The residue that gives this site its character is a phenylalanine on a target helix, with a tyrosine for company and several arginines close by. It offers a binder something greasy to cover and plenty of positive charge to answer. The target is a DUF934 domain-containing protein from Alphaproteobacteria, and the binder is an 82-residue minibinder.

Target sequence: MALIKNGTQVSDQWLVAADDTPVQADIPTIVSYKRFLAERETLVRSRAELGVKLVPGDDVSAIAADLPRLQVVALDFPKFTDGRSYSAARLLRQRYGFQGEVRATGDVLRDQYLFMKRAGFDAFQVKDGAEAQGWIEAMGELSHYYQPAADGTPAVWAQRRAIAAAE

Starting binder: RRVRRVDMLAFLDEGAREFVEIDLTGLSLEEIIRVVRRIAEEPVVRISIMVEFEDGIIHVSRGRPTPEEVEELIRFLERVLR

In silico complex, binder last:
């Protein structure tokens, strides 16, 4: 897996711990939502940099008081079309003011980058190799604006048709 | 439910590097449907729509939608935005 932040692939120093894996002070560790709630008092007192991974259906409000202690909240996408993790990211940023890393994991599609960025995601865990490179290229994205009151073809498609006809 | 924002992305390439961004916020349902049908007449690689409410976000996306899939997308918008 590759981690993409700020338009570049970065080294991922975070361990995603199985529920029975001890948290060690010198290893930045992401634990499951369920484990975090069960072991909250011990985990927040640990010296480790700490993150929590949520899946759709997990209640962001349940960890809101702990957010100042957390460095990462990872939000899972079981399918790239699932909108629930966008809602979780928005709550983290806008309602709870979380300033740490909001990480997209699971079925993460580069087509959704702009929507994810707007919802508050700033890190993307994707397949390494060609897919990670494609993500970096997509982050240099070119948007075209379309004004809905206009009746014509958006200019970019009219231009593409004209180019195709000349070839 | 109170709609905060409605955004549409229509992708031009398989790499998701180039797209048309359409801000549908504040349009009537009829106007939104007209825009979706108009954009779907173009050679789009993918149409993605995000509807933001005060209390949540709904997302729908279709790759190279067929006319039938466009009508399914419209029916979904009718249910969500009505």

That phenylalanine is the target's Phe115. In the starting model, the binder's Leu9, Met50 and His59 lay against it, while Asp7 and Glu21 formed salt bridges with the target's Arg118. Further along, binder residues Ala10, Val20 and Ile39 covered the target's Trp157. Every structure and every verdict on binding here came out of prediction software; nobody measured any of it.

Each trial below was compared with the best design so far, which at first was the starting binder.

**Trial 1: I49L**

The swap was at Ile49, on the binder's third strand, where the old side chain made only slight contact with the target's Phe115.

Flag on I49L: possible affinity loss, by prediction. The best design so far stayed as it was. The model gave no reliable placement for Leu49, so its new contacts can't be described. Both residues are greasy and equal in size, and the contacts don't explain the drop.

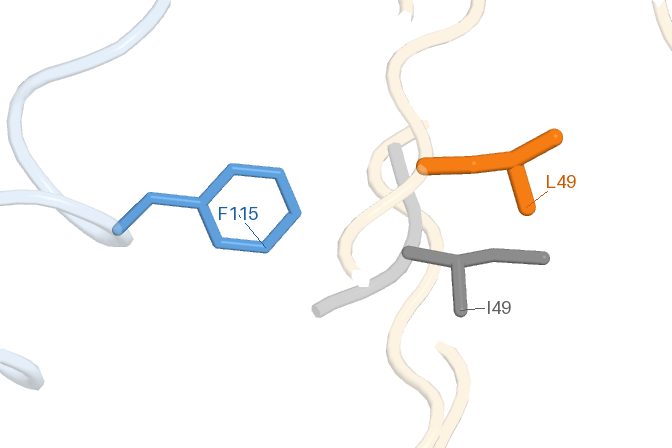
Close-up of I49L, with the old side chain in gray, the new one in orange and the target's Phe115 in blue. Throughout, dashed lines are the polar contacts of just the one model drawn; the text counts only contacts that most of the models share.

**Trial 2: I22V**

Ile22 sat on the binder's second strand, just grazing the target's Pro148. The swap trimmed it to valine.

For binding to the target, I22V was predicted to be neutral, so it was not carried forward. Val22 was modelled against both Tyr146 and Pro148 of the target. The likely reason for the tie is that valine is nearly as large and just as greasy.

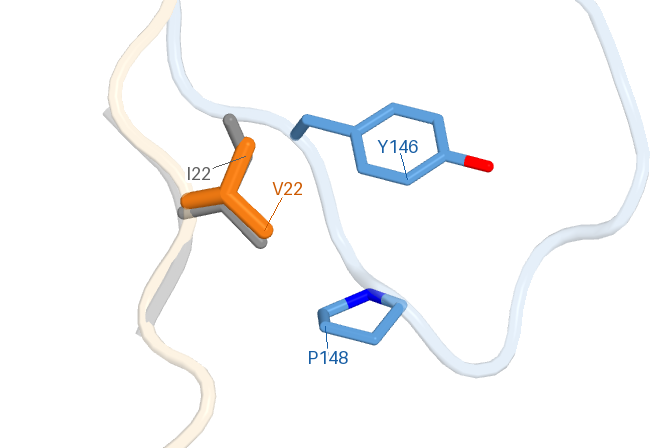
Close-up of I22V beside the target's Tyr146 and Pro148.

**Trial 3: E18Y**

Glu18, at the start of the binder's second strand, formed a salt bridge with the target's Arg160. The swap put a tyrosine there.

Put simply, E18Y was predicted to make this binder stick to the target less tightly, and the best design so far was kept. Tyr18 had no dependable modelled position. A plausible reason is the missing negative charge, since tyrosine can't pair with Arg160 as glutamate does.

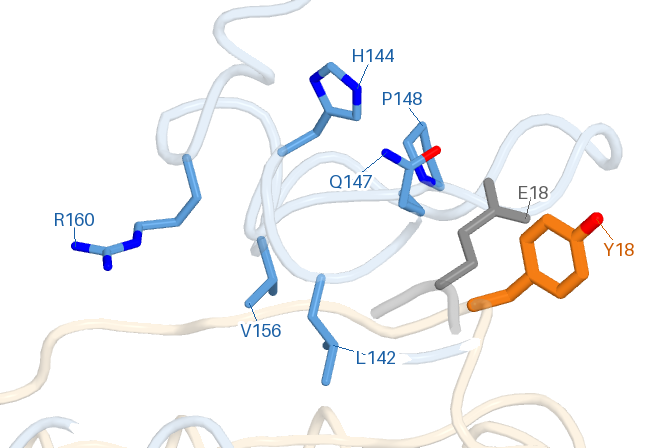
Close-up of E18Y, with target residues including His144, Pro148 and Arg160.

**Trial 4: I57V**

Ile57, on the binder's fourth strand, lay against the target's Tyr86 and Arg90, and its backbone hydrogen-bonded to Ser87. The swap was another trim to valine.

Flag on I57V: possible no-op for affinity, as predicted. The best design so far didn't change. Val57 kept Tyr86 and the backbone hydrogen bond but lost its packing on Arg90. Elsewhere, binder residue Ala16 let go of the target's Arg110, while Glu14 and Asp23 picked up contacts. Valine probably kept enough greasy surface to hold the position.

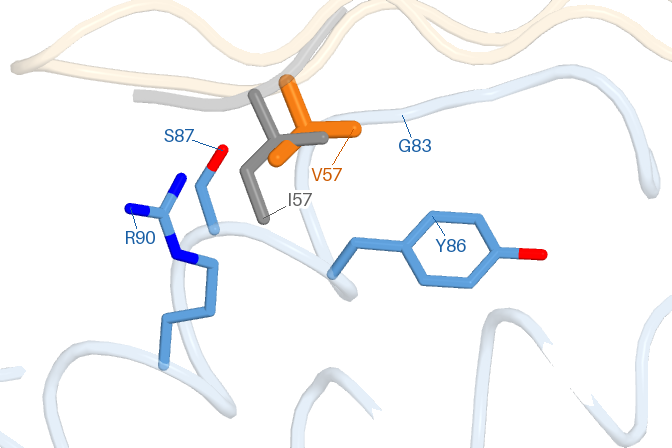
Close-up of I57V, with the target's Gly83, Tyr86, Ser87 and Arg90.

**Trial 5: E21Y**

Glu21, in the middle of the binder's second strand, formed a salt bridge with the target's Arg118. The swap replaced it with tyrosine.

For binding to the target, E21Y was predicted to be detrimental, and it was dropped. The model was too unsure of Tyr21 to assign it any contacts. As at position 18, the loss of a negative charge facing an arginine is the likeliest reason.

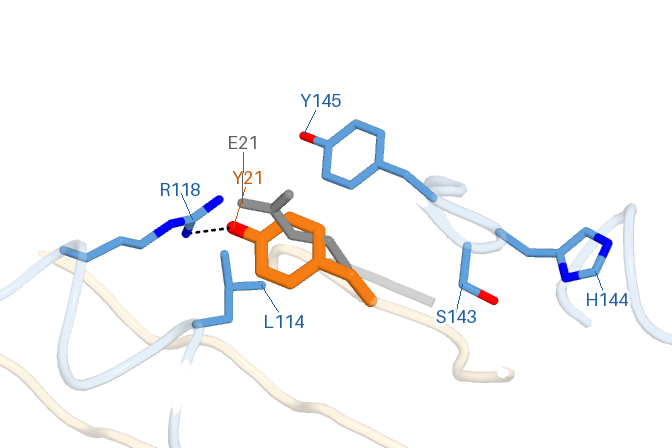
Close-up of E21Y, with target residues including Leu114, Arg118 and Ser143.

**Trial 6: F19D**

Phe19, also on the binder's second strand, packed on the target's Leu114. The swap traded a large aromatic for a small acid.

Put simply, the prediction had F19D making this binder stick to the target less tightly, so the best design so far stood. No trustworthy placement came back for Asp19. One possible reason is charge: the target's Glu137 and Glu141 lie in this neighborhood, and a negative side chain would be unwelcome near them.

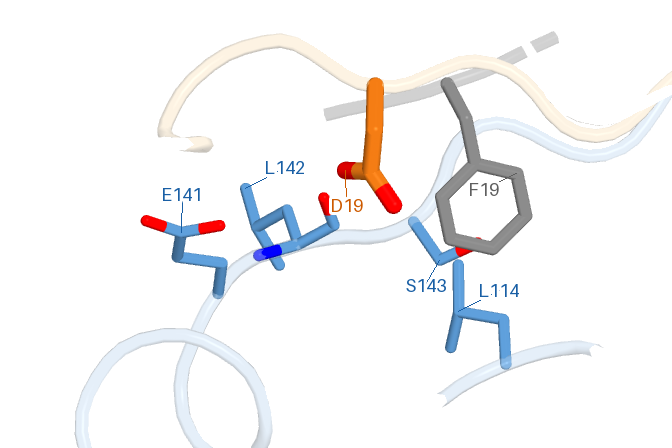
Close-up of F19D, with the target's Leu114, Glu141, Leu142 and Ser143.

**Trial 7: L24H**

Leu24 sat in a binder loop and had no lasting contact with the target. The swap made it histidine.

Flag on L24H: possible no-op for affinity, again only a prediction. The best design so far was unchanged. His24 made no lasting contact either, which fits the tie. The one listed difference was elsewhere: the binder's Arg4 no longer sat close to the target's Arg90, a pairing of like charges.

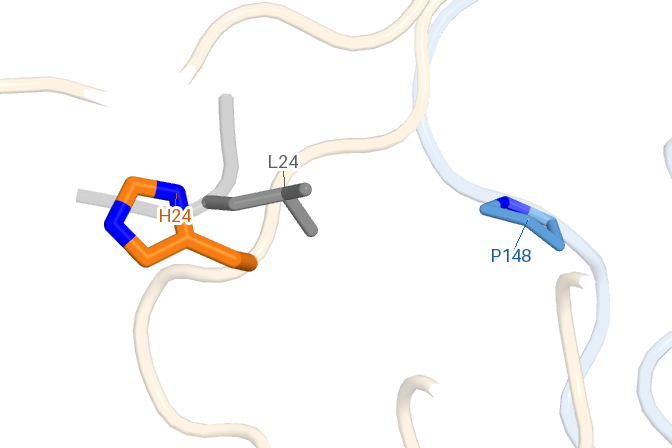
Close-up of L24H near the target's Pro148.

**Trial 8: G56E**

Gly56, in the loop before the binder's fourth strand, made slight contact with the target's Ser87 and Arg90. The swap gave this bare position a long, negative side chain.

For binding to the target, G56E was predicted to be beneficial, and it became the best design so far. Glu56 still made only slight contact, now with Ser87 alone, so the contacts don't account for the gain. A negative charge near the target's arginines may have helped at longer range.

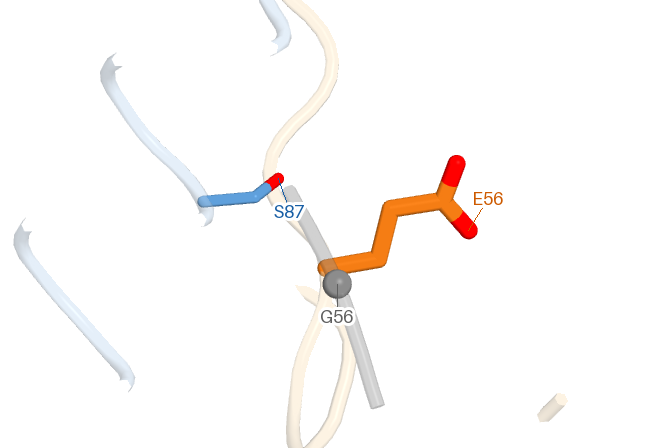
Close-up of G56E beside the target's Ser87.

**Trial 9: M50Y**

Working from the design with Glu56, this swap was at Met50, on the binder's third strand, which packed on the target's Tyr86 and Phe115.

Put simply, M50Y was predicted to make this binder stick to the target much less tightly, and it was rejected. The model couldn't settle on a position for Tyr50. Tyrosine is bulkier and more rigid than methionine, so it may not have fitted between those two aromatic residues.

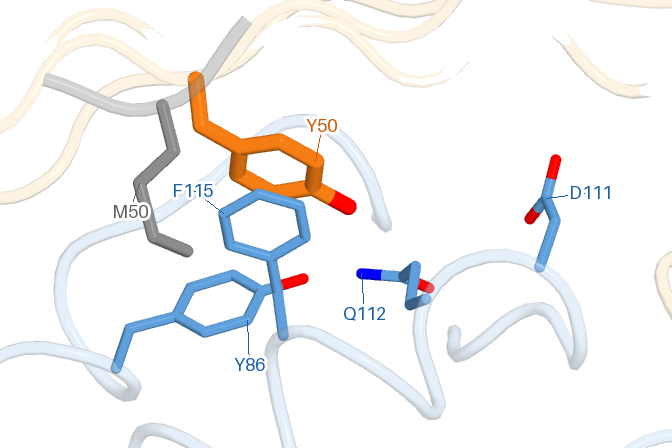
Close-up of M50Y, with the target's Tyr86, Asp111, Gln112 and Phe115.

**Trial 10: A16R**

Ala16, in the loop between the binder's first two strands, packed on the target's Arg110 and Asp111. The swap put a long, positive side chain in place of a tiny one.

Flag on A16R: possible large affinity loss, according to the prediction. The best design so far held. Arg16 couldn't be placed with any confidence. Its size probably counted against it in a spot that had suited alanine, though crowding the target's Arg110 with like charge could also have hurt.

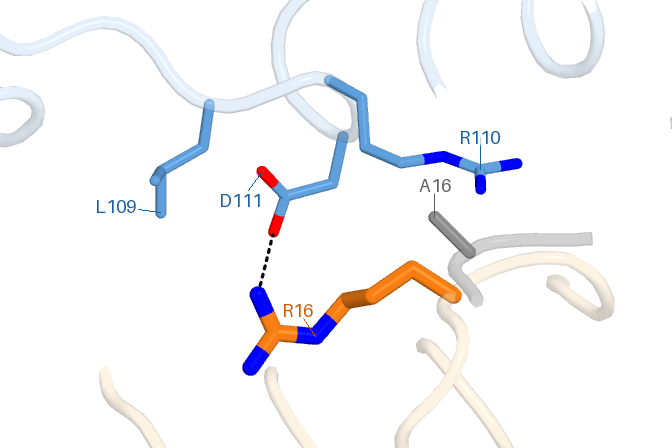
Close-up of A16R, with the target's Leu109, Arg110 and Asp111.

**Trial 11: E18G**

This returned to Glu18. In the best design so far, it no longer showed a steady target contact, although it had bridged Arg160 in the starting model. The swap removed the side chain altogether.

For binding to the target, E18G was predicted to be detrimental, so glutamate stayed. Gly18 had no steady contact. Elsewhere, the binder's Ser48 gained a hydrogen bond to the target's Gln112, and Ala16 lost its packing on Asp111. Like E18Y, this swap removed a negative charge near Arg160, which is the simplest reason that covers both.

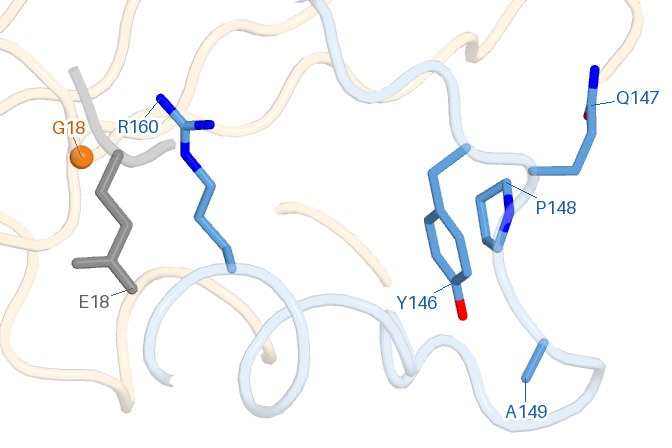
Close-up of E18G, with target residues including Tyr146, Pro148 and Arg160.

**Trial 12: E56K**

The swap reversed the charge at Glu56, which was in slight contact with the target's Ser87.

Put simply, E56K was predicted to make this binder stick to the target less tightly, and Glu56 was kept. Lys56 had the same slight contact with Ser87, and the Ser48 hydrogen bond to Gln112 appeared again without rescuing the ranking. With the contact unchanged, charge is the likeliest reason: a positive side chain is a poor match for a surface rich in arginine.

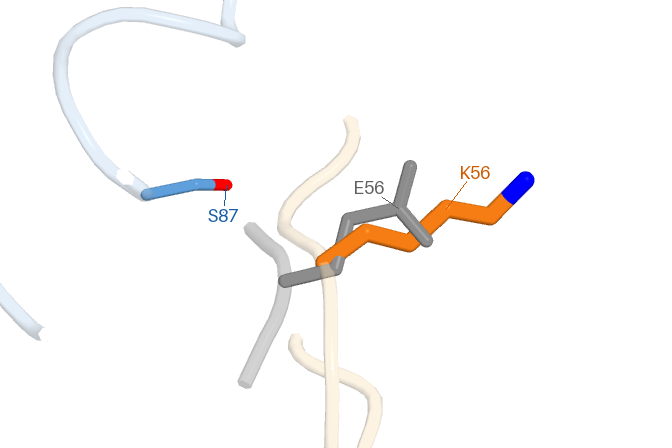
Close-up of E56K beside the target's Ser87.

**Trial 13: L9M**

Leu9, on the binder's first strand, packed on the target's Leu114 and Phe115. The swap kept the position greasy but made the side chain more flexible.

Flag on L9M: possible affinity loss, as modelled. The best design so far remained in place. Met9 touched the same two residues. Ser48 once more gained its bond to Gln112, and the binder's Arg38 lost its packing on the target's Thr153. None of this clearly explains the drop.

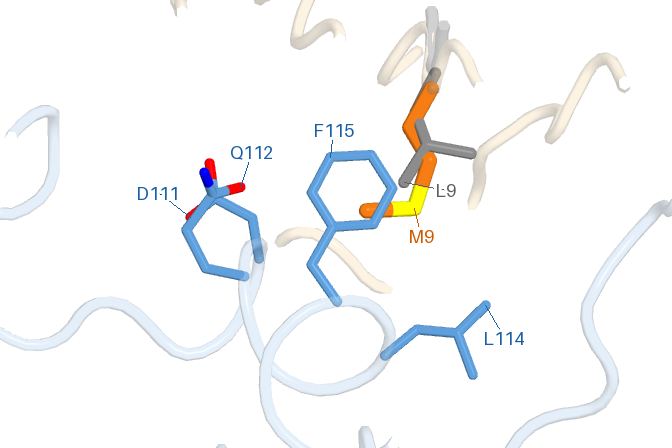
Close-up of L9M, with the target's Asp111, Gln112, Leu114 and Phe115.

**Trial 14: F19K**

Back at Phe19, the aromatic ring now packed on the target's Leu142. The swap brought in a long, positive side chain.

For binding to the target, F19K was predicted to be beneficial, and it became the best design so far. Lys19 packed on Ser143, and its backbone hydrogen-bonded with the backbones of Leu142 and His144. Nearby, binder residues Glu18, Ile22 and Val35 gained packing on His144, Tyr146 and Pro148. Lysine's positive charge may suit the acidic neighborhood that aspartate did not.

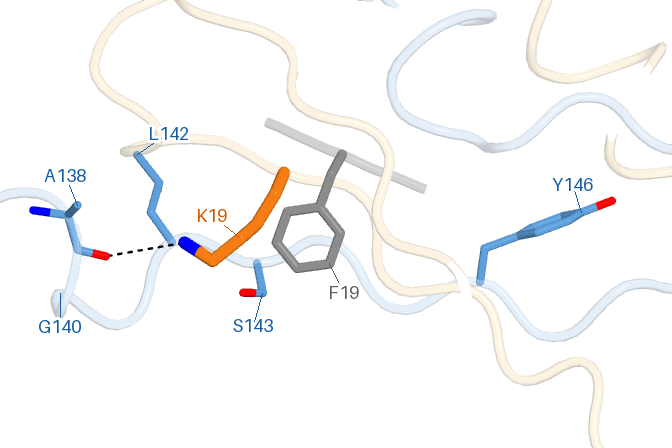
Close-up of F19K, with target residues including Leu142, Ser143 and Tyr146.

**Trial 15: H59Y**

His59, on the binder's fourth strand, packed on the target's Tyr86 and Phe115. The swap exchanged one aromatic for a larger one.

Put simply, H59Y was predicted to make this binder stick to the target more tightly, and it became the best design so far. Tyr59 packed on the same two residues, and the binder's Arg4 moved out of the target's Arg90's way. The larger ring probably covered the greasy patch better.

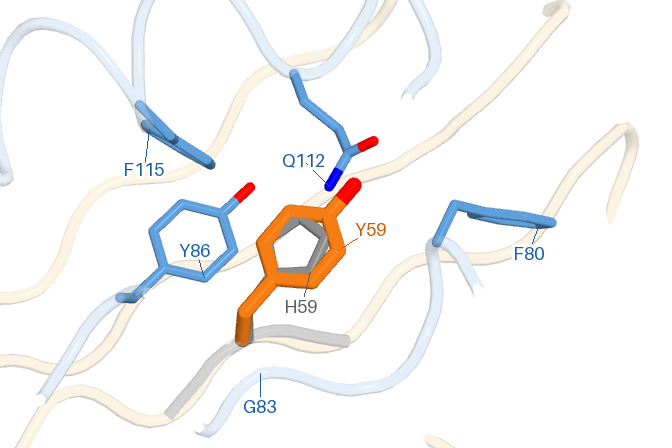
Close-up of H59Y, with target residues including Tyr86, Gln112 and Phe115.

**Where it ended up**

The overall best was the design from trial 15, carrying G56E, F19K and H59Y. It was predicted to be far better than the starting binder.

Final binder: RRVRRVDMLAFLDEGAREKVEIDLTGLSLEEIIRVVRRIAEEPVVRISIMVEFEDEIIYVSRGRPTPEEVEELIRFLERVLR

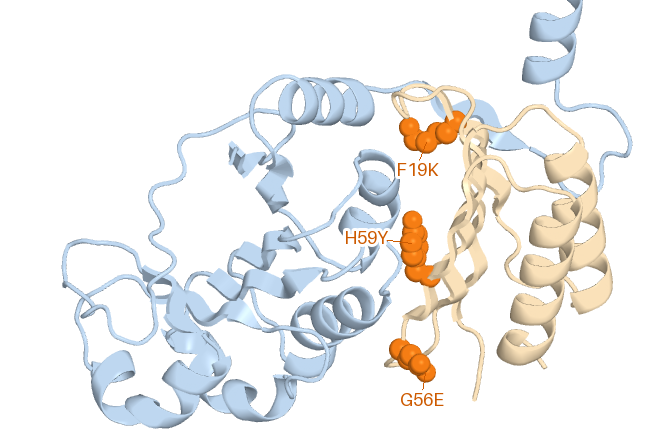
The whole final complex, with the target in pale blue, the binder in pale orange and the side chains that differ from the start as orange spheres.

**What this target wants from a binder**

The predictions favor a greasy center over the target's Phe115 and Tyr86. Leucine at binder position 9, methionine at 50 and tyrosine at 59 filled that role. Greasy alone wasn't enough: methionine at 9 and tyrosine at 50 both ranked worse, the second by a wide margin. Another greasy patch, around the target's Trp157, was covered by Ala10, Val20, Ile39 and Val44, none of which was tested.

Around that center, the predictions favor acids facing the target's arginines. Glu18 and Glu21 lost out whenever they were replaced, and Glu56 beat both glycine and lysine. Asp7 and Glu52 were modelled in salt bridges with Arg118 and Arg90, but they were never varied. Arg46 did the reverse job, pairing with the target's Asp111.

The binder's second strand ran along the target's Leu142 to Tyr146, joined partly by backbone hydrogen bonds. At position 19 there, lysine ranked above phenylalanine, and phenylalanine above aspartate.

Positions 22 and 57 tolerated valine, and position 24 tolerated histidine, so they look like places with some freedom. Things to avoid, as far as these predictions go, are a large side chain at position 16, positive charge at 56, and loss of the acids at 18 and 21. Be wary, too, of judging a design by one new hydrogen bond: the one from Ser48 to Gln112 turned up in three variants that all ranked worse.